# Mutating a minibinder against a Rhizobium carboxymuconolactone decarboxylase family protein

The target is a carboxymuconolactone decarboxylase family protein from Rhizobium sp.

Target sequence: MTRRFDILKDCRDSLAAIAALDRFIDFSGLNDGLVALVSLRISELDGSLPSIAHYTERALEMGKSAQWVASVATWRKSSIYTPVEQAVLEFTDYIAINRGEVTDYAYDALRHLFIPSDIAKLVLAIGAARMWCQLAHLAKTDPHTNRRSRDTFTPRSPSF

Starting binder sequence: SRRRYRRRRELIIEFLEKLAKMSDDEAEKYVKEFKEKLKKEDSPSSVASALTVAFIDVLFGRR

All structures and binding effects here are predicted by a model, and none is an experimental measurement.

## Arg9Lys

Arg9, in the binder's first helix, forms salt bridges with target Asp22 and Asp26 and lies against the like-charged target Arg58. What happens with Arg9Lys?

The mutation is predicted to be deleterious, so the starting design remains the reference, the best design so far. The model cannot place the variant reliably, leaving it unclear why lysine fares worse despite keeping the charge.

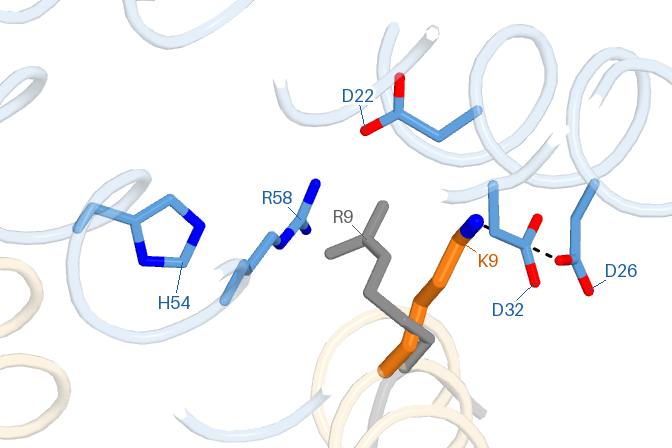
Arg9Lys near target Asp22, Asp26 and Arg58, with the old side chain in gray, the new one in orange and target residues in blue. Here and below, any dashes link polar atoms that lie close in one sampled model; the description keeps to bonds found in a majority of the models.

## Glu10Arg and Val58Thr

Binder Glu10 pairs with target Arg23. Val58, in the third helix, touches target Pro50 and Ala136 and makes a backbone hydrogen bond to target Arg3. How do Glu10Arg and Val58Thr fare together?

By the model, this variant is more likely to bind, and it becomes the reference. Arg10 rests on target Phe27, Thr58 keeps the Arg3 and Pro50 contacts, and binder Arg2 gains a salt bridge with target Asp32. Extra positive charge may suit this acidic stretch of the target, though either mutation could be responsible.

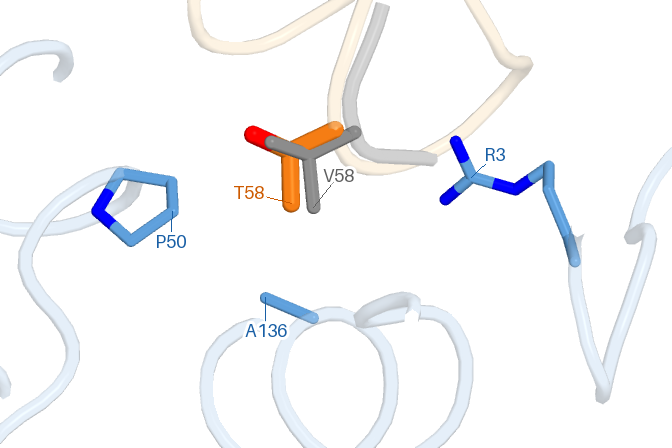
Val58Thr beside target Arg3, Pro50 and Ala136.

## Leu19Ile and Ala27Glu

Binder Leu19 nestles against target Leu8, Arg12 and Leu15, with its backbone hydrogen-bonded to Arg12. Ala27, in the second helix, also touches that arginine. What follows from Leu19Ile with Ala27Glu?

The pair is predicted to be strongly deleterious and is dropped. No dependable pose emerges. Glutamate might complement target Arg12 in charge yet be too large for the space alanine occupies.

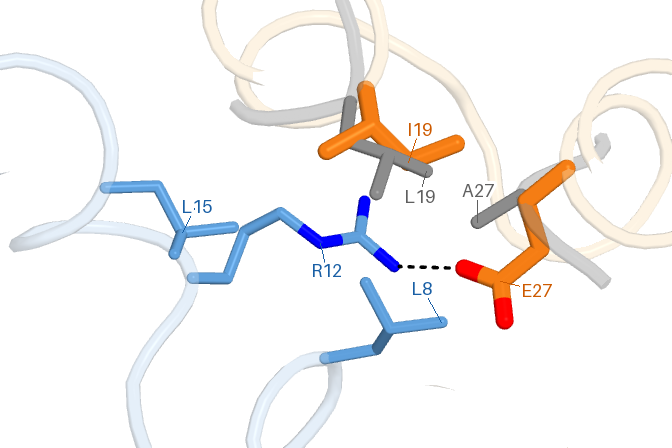
Leu19Ile and Ala27Glu with target Leu8, Arg12 and Leu15.

## Arg2Tyr and Val31Ser

Binder Arg2 makes a salt bridge with target Asp32, while Val31, in the second helix, contacts target Leu8. What do Arg2Tyr and Val31Ser do?

The model rates this variant less likely to bind, with an uncertain pose, and the reference stands. Small, polar serine may be a poor partner for the target's leucine, but the two effects are not separated here.

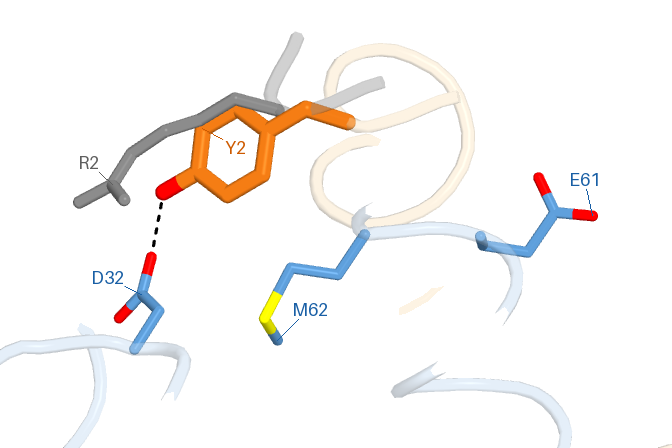
Arg2Tyr near target Asp32, Glu61 and Met62.

## Leu51Ala

Leu51, in the binder's third helix, lies against target Ala53 and Glu57. How does Leu51Ala affect the design?

It is predicted to be beneficial and is carried forward. Alanine reaches the same target residues, while contacts around target Arg58 shift: binder Arg9 moves away and Arg8 comes closer. The smaller side chain may let the helix settle more comfortably beside the charged target Glu57.

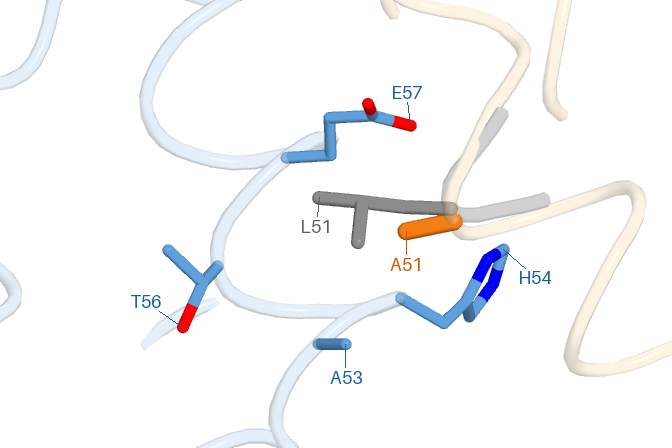
Leu51Ala next to target Ala53, His54 and Glu57.

## Leu59Val and Phe60Ile

At the end of the third helix, binder Leu59 touches target Ile7, Trp132, Leu135 and Ala136, and Phe60 touches target Ile7, Leu8 and Leu15. What is the effect of Leu59Val plus Phe60Ile?

The prediction is deleterious, so neither is kept. Ile60 retains its partners, but Val59 no longer reaches target Ile7 or Leu135, and binder Thr52 loses a hydrogen bond to target His54. The smaller pair probably fills this hydrophobic patch less completely.

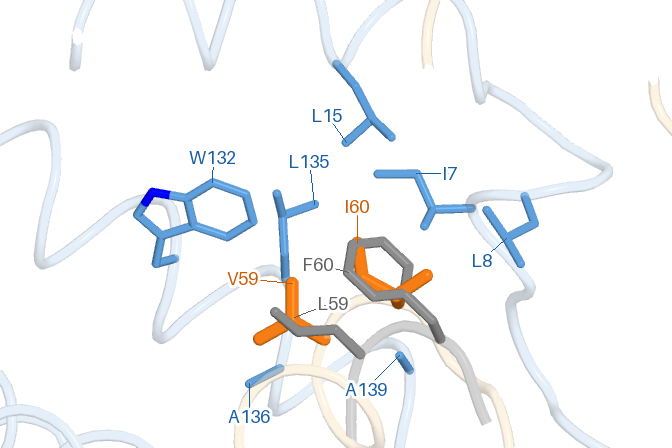
Leu59Val and Phe60Ile among target Ile7, Leu8, Leu15, Trp132, Leu135 and Ala136.

## Arg10His and Leu19Pro

In the reference, binder Arg10 forms a salt bridge with target Asp26, and Leu19 sits among target Leu8, Arg12 and Leu15. How does a variant with Arg10His and Leu19Pro compare?

It is much less likely to bind, by the model, and is discarded with no trustworthy pose. Proline could distort the helix where its backbone bonds to target Arg12, and mostly uncharged histidine could weaken the pairing with Asp26.

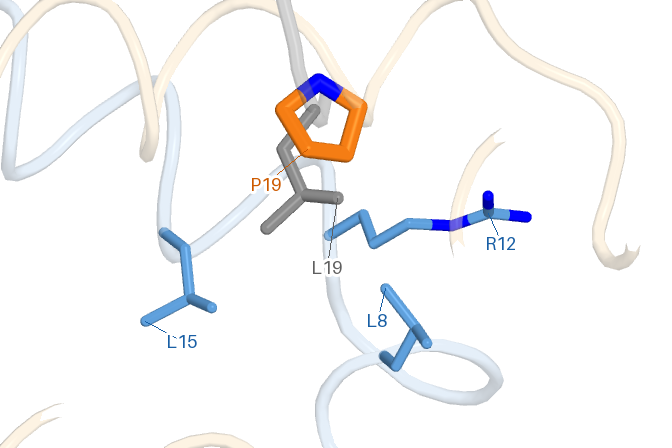
Leu19Pro with target Leu8, Arg12 and Leu15.

## Arg8Glu

Binder Arg8 pairs with target Glu61 but also presses against the positively charged target Arg58. What does the charge reversal Arg8Glu bring?

The reference stays, because the mutation is predicted to be deleterious. Glu8 does form a salt bridge with target Arg58, and binder Arg4 takes over target Glu61, but binder Thr52 loses its hydrogen bond to target His54. An acid may be unwelcome so near Glu61, even with a partner of its own.

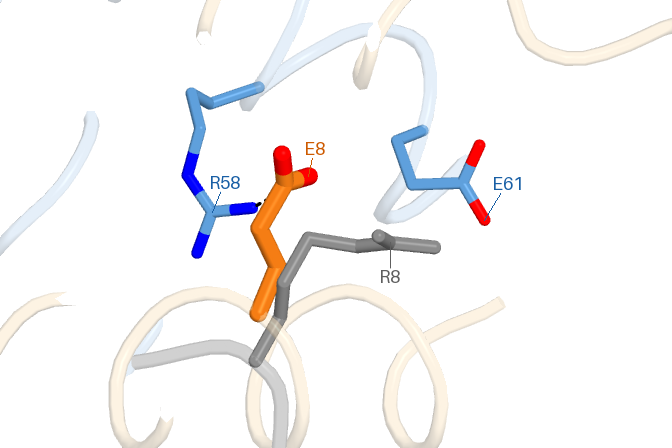
Arg8Glu beside target Arg58 and Glu61.

## Met22Asp

Met22, in the loop after the binder's first helix, hydrogen-bonds to target Arg12 through its backbone. What happens with Met22Asp?

The predicted effect is strongly deleterious, and the variant, which the model cannot position with confidence, is set aside. A backbone contact does not explain this. Perhaps methionine helps hold the binder's own loop in shape.

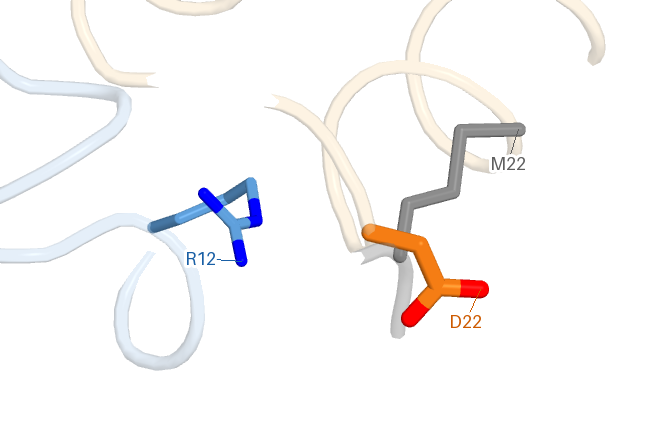
Met22Asp, laid onto the earlier design's pose, near target Arg12.

## Gly61Tyr

Gly61, in the binder's tail, only grazes target Arg3. How does Gly61Tyr fare?

By the model it is less likely to bind, so glycine stays. Tyr61 leans on target Arg3 and makes a backbone hydrogen bond to it, while binder Arg62 replaces Arg63 as the partner of target Asp6. The added contacts do not account for the result; the tail may need glycine's freedom to turn.

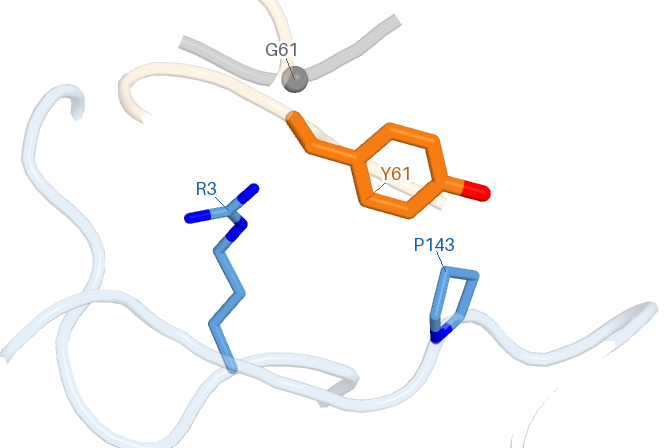
Gly61Tyr near target Arg3 and Pro143.

## Ile12Asp and Phe55Tyr

Binder Ile12 just brushes target His54, and Phe55 lies against target Pro50, Ser51 and His54. What comes of Ile12Asp with Phe55Tyr?

This combination is predicted to be deleterious and is not adopted. Asp12 gains a salt bridge with target Arg58 and Tyr55 keeps the ring's contacts, but binder Thr52 parts from target His54. Burying a new charge or hydroxyl may cost more than the salt bridge returns.

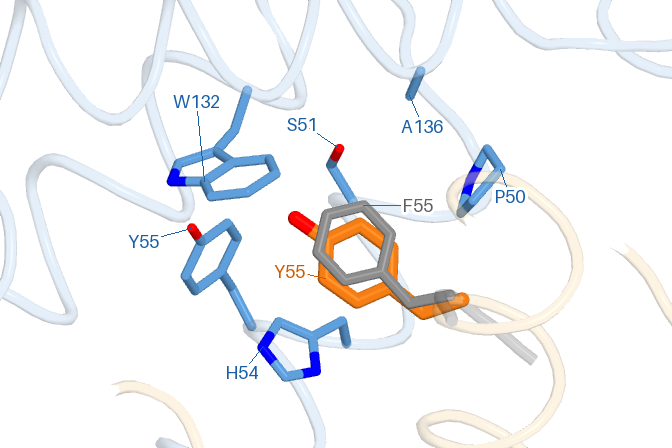
Phe55Tyr with target Pro50, Ser51, His54 and Trp132.

## Leu19Trp and Ala27Asp

Binder Leu19 contacts target Leu8, Arg12 and Leu15, and Ala27 adjoins that same arginine. How do Leu19Trp and Ala27Asp perform?

The model finds the variant far less likely to bind and gives no reliable pose, so the reference is unchanged. Tryptophan may crowd the site, or an acid at position 27 may fit badly, as suspected for Ala27Glu.

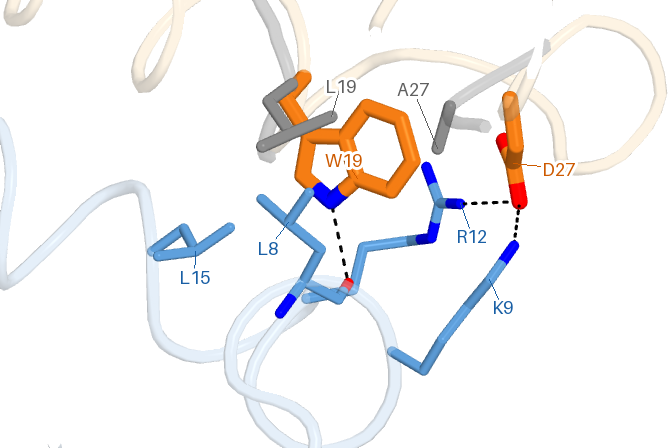
Leu19Trp and Ala27Asp near target Leu8, Lys9, Arg12 and Leu15.

## Asp57Asn and Phe60Tyr

Binder Asp57 makes only glancing contact with target Arg3, while Phe60 sits against target Ile7, Leu8 and Leu15. What do Asp57Asn and Phe60Tyr do together?

They are predicted to be strongly deleterious, and both are rejected. Asn57 has no lasting target contact, Tyr60 keeps the same neighbours, and binder Thr52 separates from target His54. A hydroxyl among hydrophobic residues is a plausible cost, as is losing the negative charge near target Arg3.

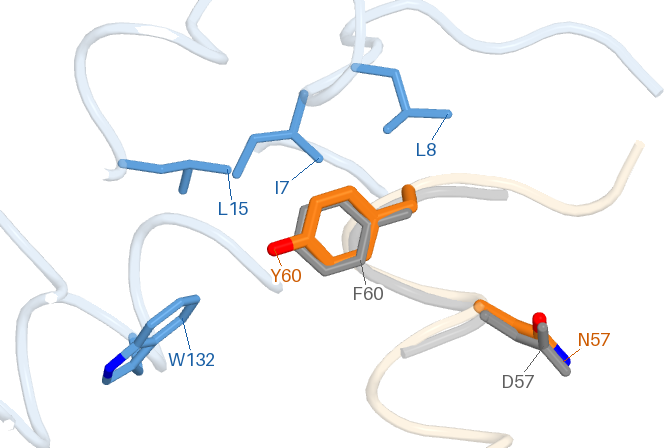
Phe60Tyr and Asp57Asn, shown with target Ile7, Leu8, Leu15 and Trp132.

## Arg2Tyr and Ala48Ser

Binder Arg2 pairs with target Asp32, and Ala48, in the loop before the third helix, lightly touches target Glu57, Arg58 and Glu61. What is the result of Arg2Tyr with Ala48Ser?

Predicted to be beneficial, this variant becomes the reference. Tyr2 hydrogen-bonds to target Asp32 and lies against target Met62, while Ser48 only skims target Glu57. Tyrosine may suit this spot by offering both a polar tip and a ring. The result also points to Val31Ser as the likelier problem in the earlier Arg2Tyr variant.

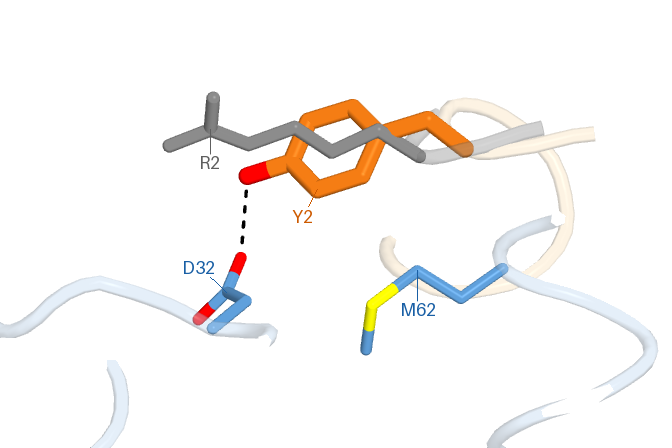
Arg2Tyr beside target Asp32 and Met62.

## Arg7Tyr, Asp24Glu, Lys32Glu and Ser45Thr

Binder Asp24 forms a salt bridge with target Arg12, whereas binder Arg7, Lys32 and Ser45 have no consistent target contact. How do Arg7Tyr, Asp24Glu, Lys32Glu and Ser45Thr fare as a set?

The variant is more likely to bind, by the model, and all four are carried forward. Glu24 gives up the salt bridge and rests against target Lys9, near the like-charged target Asp6. The other three still make no steady contact. The interface offers no clear explanation, and effects on the binder's own fold are possible.

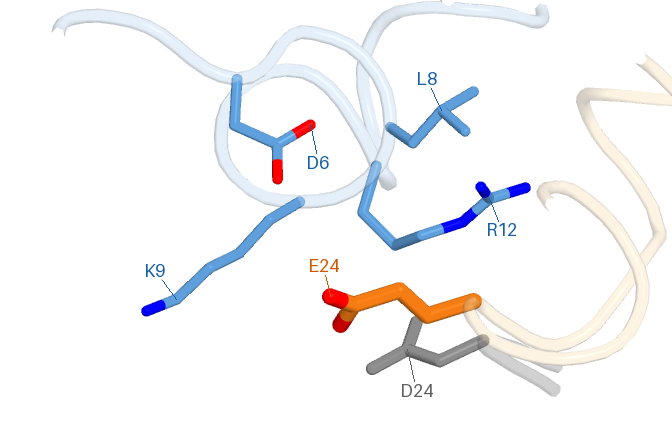
Asp24Glu among target Asp6, Leu8, Lys9 and Arg12.

## Tyr30Leu and Val47Ser

Binder Tyr30 has no regular partner on the target, and the loop residue Val47 touches target Glu57, Leu60 and Glu61. What follows from Tyr30Leu and Val47Ser?

The pair is predicted to be neutral, and the reference is retained. Leu30 likewise makes no steady contact, while Ser47 hydrogen-bonds to target Glu61. That bond may offset the lost contacts with target Glu57 and Leu60.

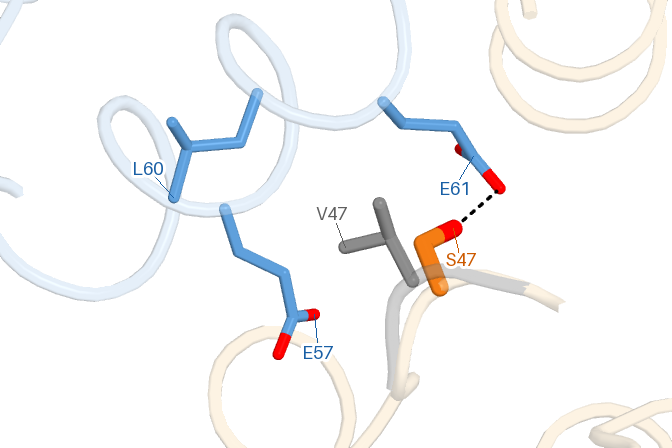
Val47Ser near target Glu57, Leu60 and Glu61.

## Arg8Gln and Phe55Gln

Binder Arg8 has a salt bridge with target Glu61, and Phe55 covers target Pro50, Ser51 and His54. What happens with Arg8Gln and Phe55Gln?

The model predicts a deleterious effect, so neither is taken up. Gln8 hydrogen-bonds to target Arg58, and Gln55 to target Ser51. These bonds apparently fail to make up for the lost charge, the lost aromatic ring, or both.

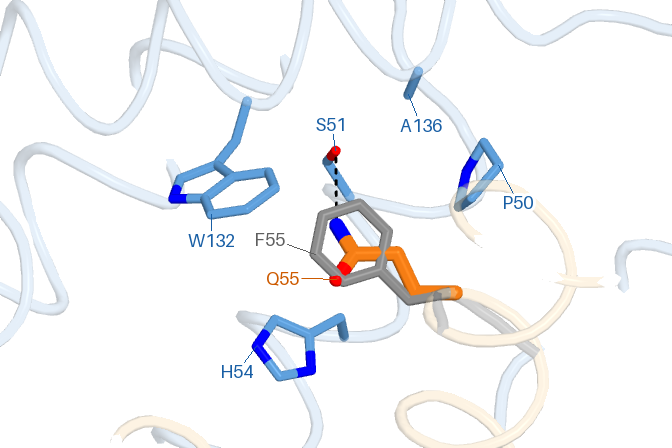
Phe55Gln with target Pro50, Ser51, His54 and Trp132.

## Val47Ser

Binder Val47 lies against target Glu57, Leu60 and Glu61. What does Val47Ser do alone?

It is about as likely to bind as the reference, by the model, and valine stays. Ser47 touches only target Glu61, this time without the hydrogen bond, which suggests that valine's extra contacts contribute little.

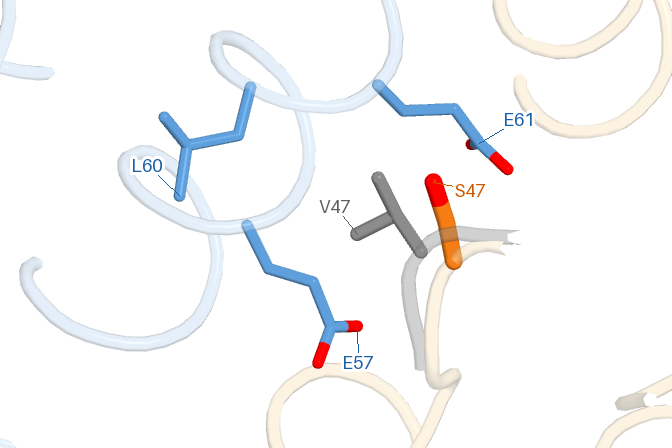
Val47Ser beside target Glu57, Leu60 and Glu61.

## Arg4Gln, Arg9Gln, Leu19Ile and Arg62Glu

Binder Arg4 pairs with target Glu61, Arg9 with target Asp26 and Asp32, and Arg62 with target Asp6. Leu19 contacts target Leu8 and Arg12. What is the combined effect of Arg4Gln, Arg9Gln, Leu19Ile and Arg62Glu?

The set is predicted to be neutral and does not replace the reference. Gln4 still touches target Glu61, Gln9 hydrogen-bonds to target Arg58, Ile19 keeps the backbone bond to target Arg12, and Glu62 loses contact. These salt bridges seem dispensable in this setting. Since isoleucine is tolerated here, Ala27Glu becomes the stronger suspect in the earlier Leu19Ile variant.

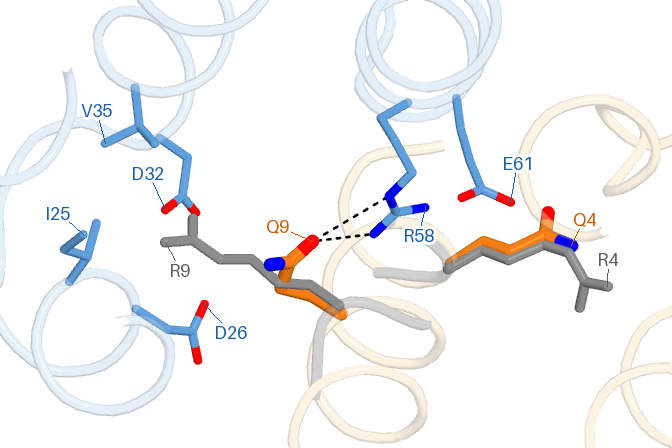
Arg9Gln and Arg4Gln near target Asp26, Asp32, Arg58 and Glu61.

## The resulting design

The best design overall carries Arg2Tyr, Arg7Tyr, Glu10Arg, Asp24Glu, Lys32Glu, Ser45Thr, Ala48Ser, Leu51Ala and Val58Thr. By the model, it is far more likely to bind than the starting design, and its interface is predicted with confidence.

Final binder sequence: SYRRYRYRRRLIIEFLEKLAKMSEDEAEKYVEEFKEKLKKEDSPTSVSSAATVAFIDTLFGRR

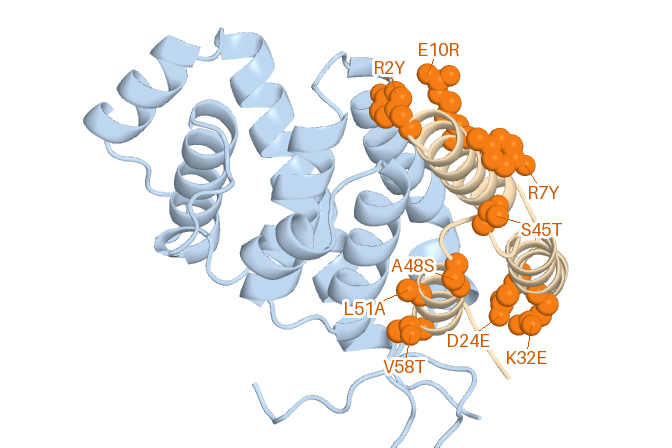
The whole final complex, with the target in pale blue, the binder in pale orange and side chains that differ from the start as orange spheres.

## What this target wants from a binder

The predictions favor a well-filled hydrophobic centre. Binder Leu59 and Phe60 cover target Ile7, Leu8, Trp132, Leu135 and Ala136, with Leu16, Leu19 and Val31 alongside and Phe55 over target Pro50 and His54. Variants with smaller or more polar residues at 55, 59 or 60 are all predicted to fare worse, though each carries a second mutation. Nearby, the model prefers a small alanine at 51, and several poorer variants lose the bond from binder Thr52 to target His54.

Along the first helix, the predictions favor mostly positive side chains facing target Asp26, Asp32 and Glu61, including arginine at 8, with tyrosine fitting well at 2. Not every salt bridge appears necessary, and a new one does not guarantee a gain. Position 47 accepts valine or serine.

The model disfavors lysine at 9, glutamate at 8, aspartate at 22 and tyrosine in place of Gly61. On evidence from paired mutations only, it also argues against acids at 12 or 27, serine at 31, asparagine at 57, and proline or tryptophan at 19.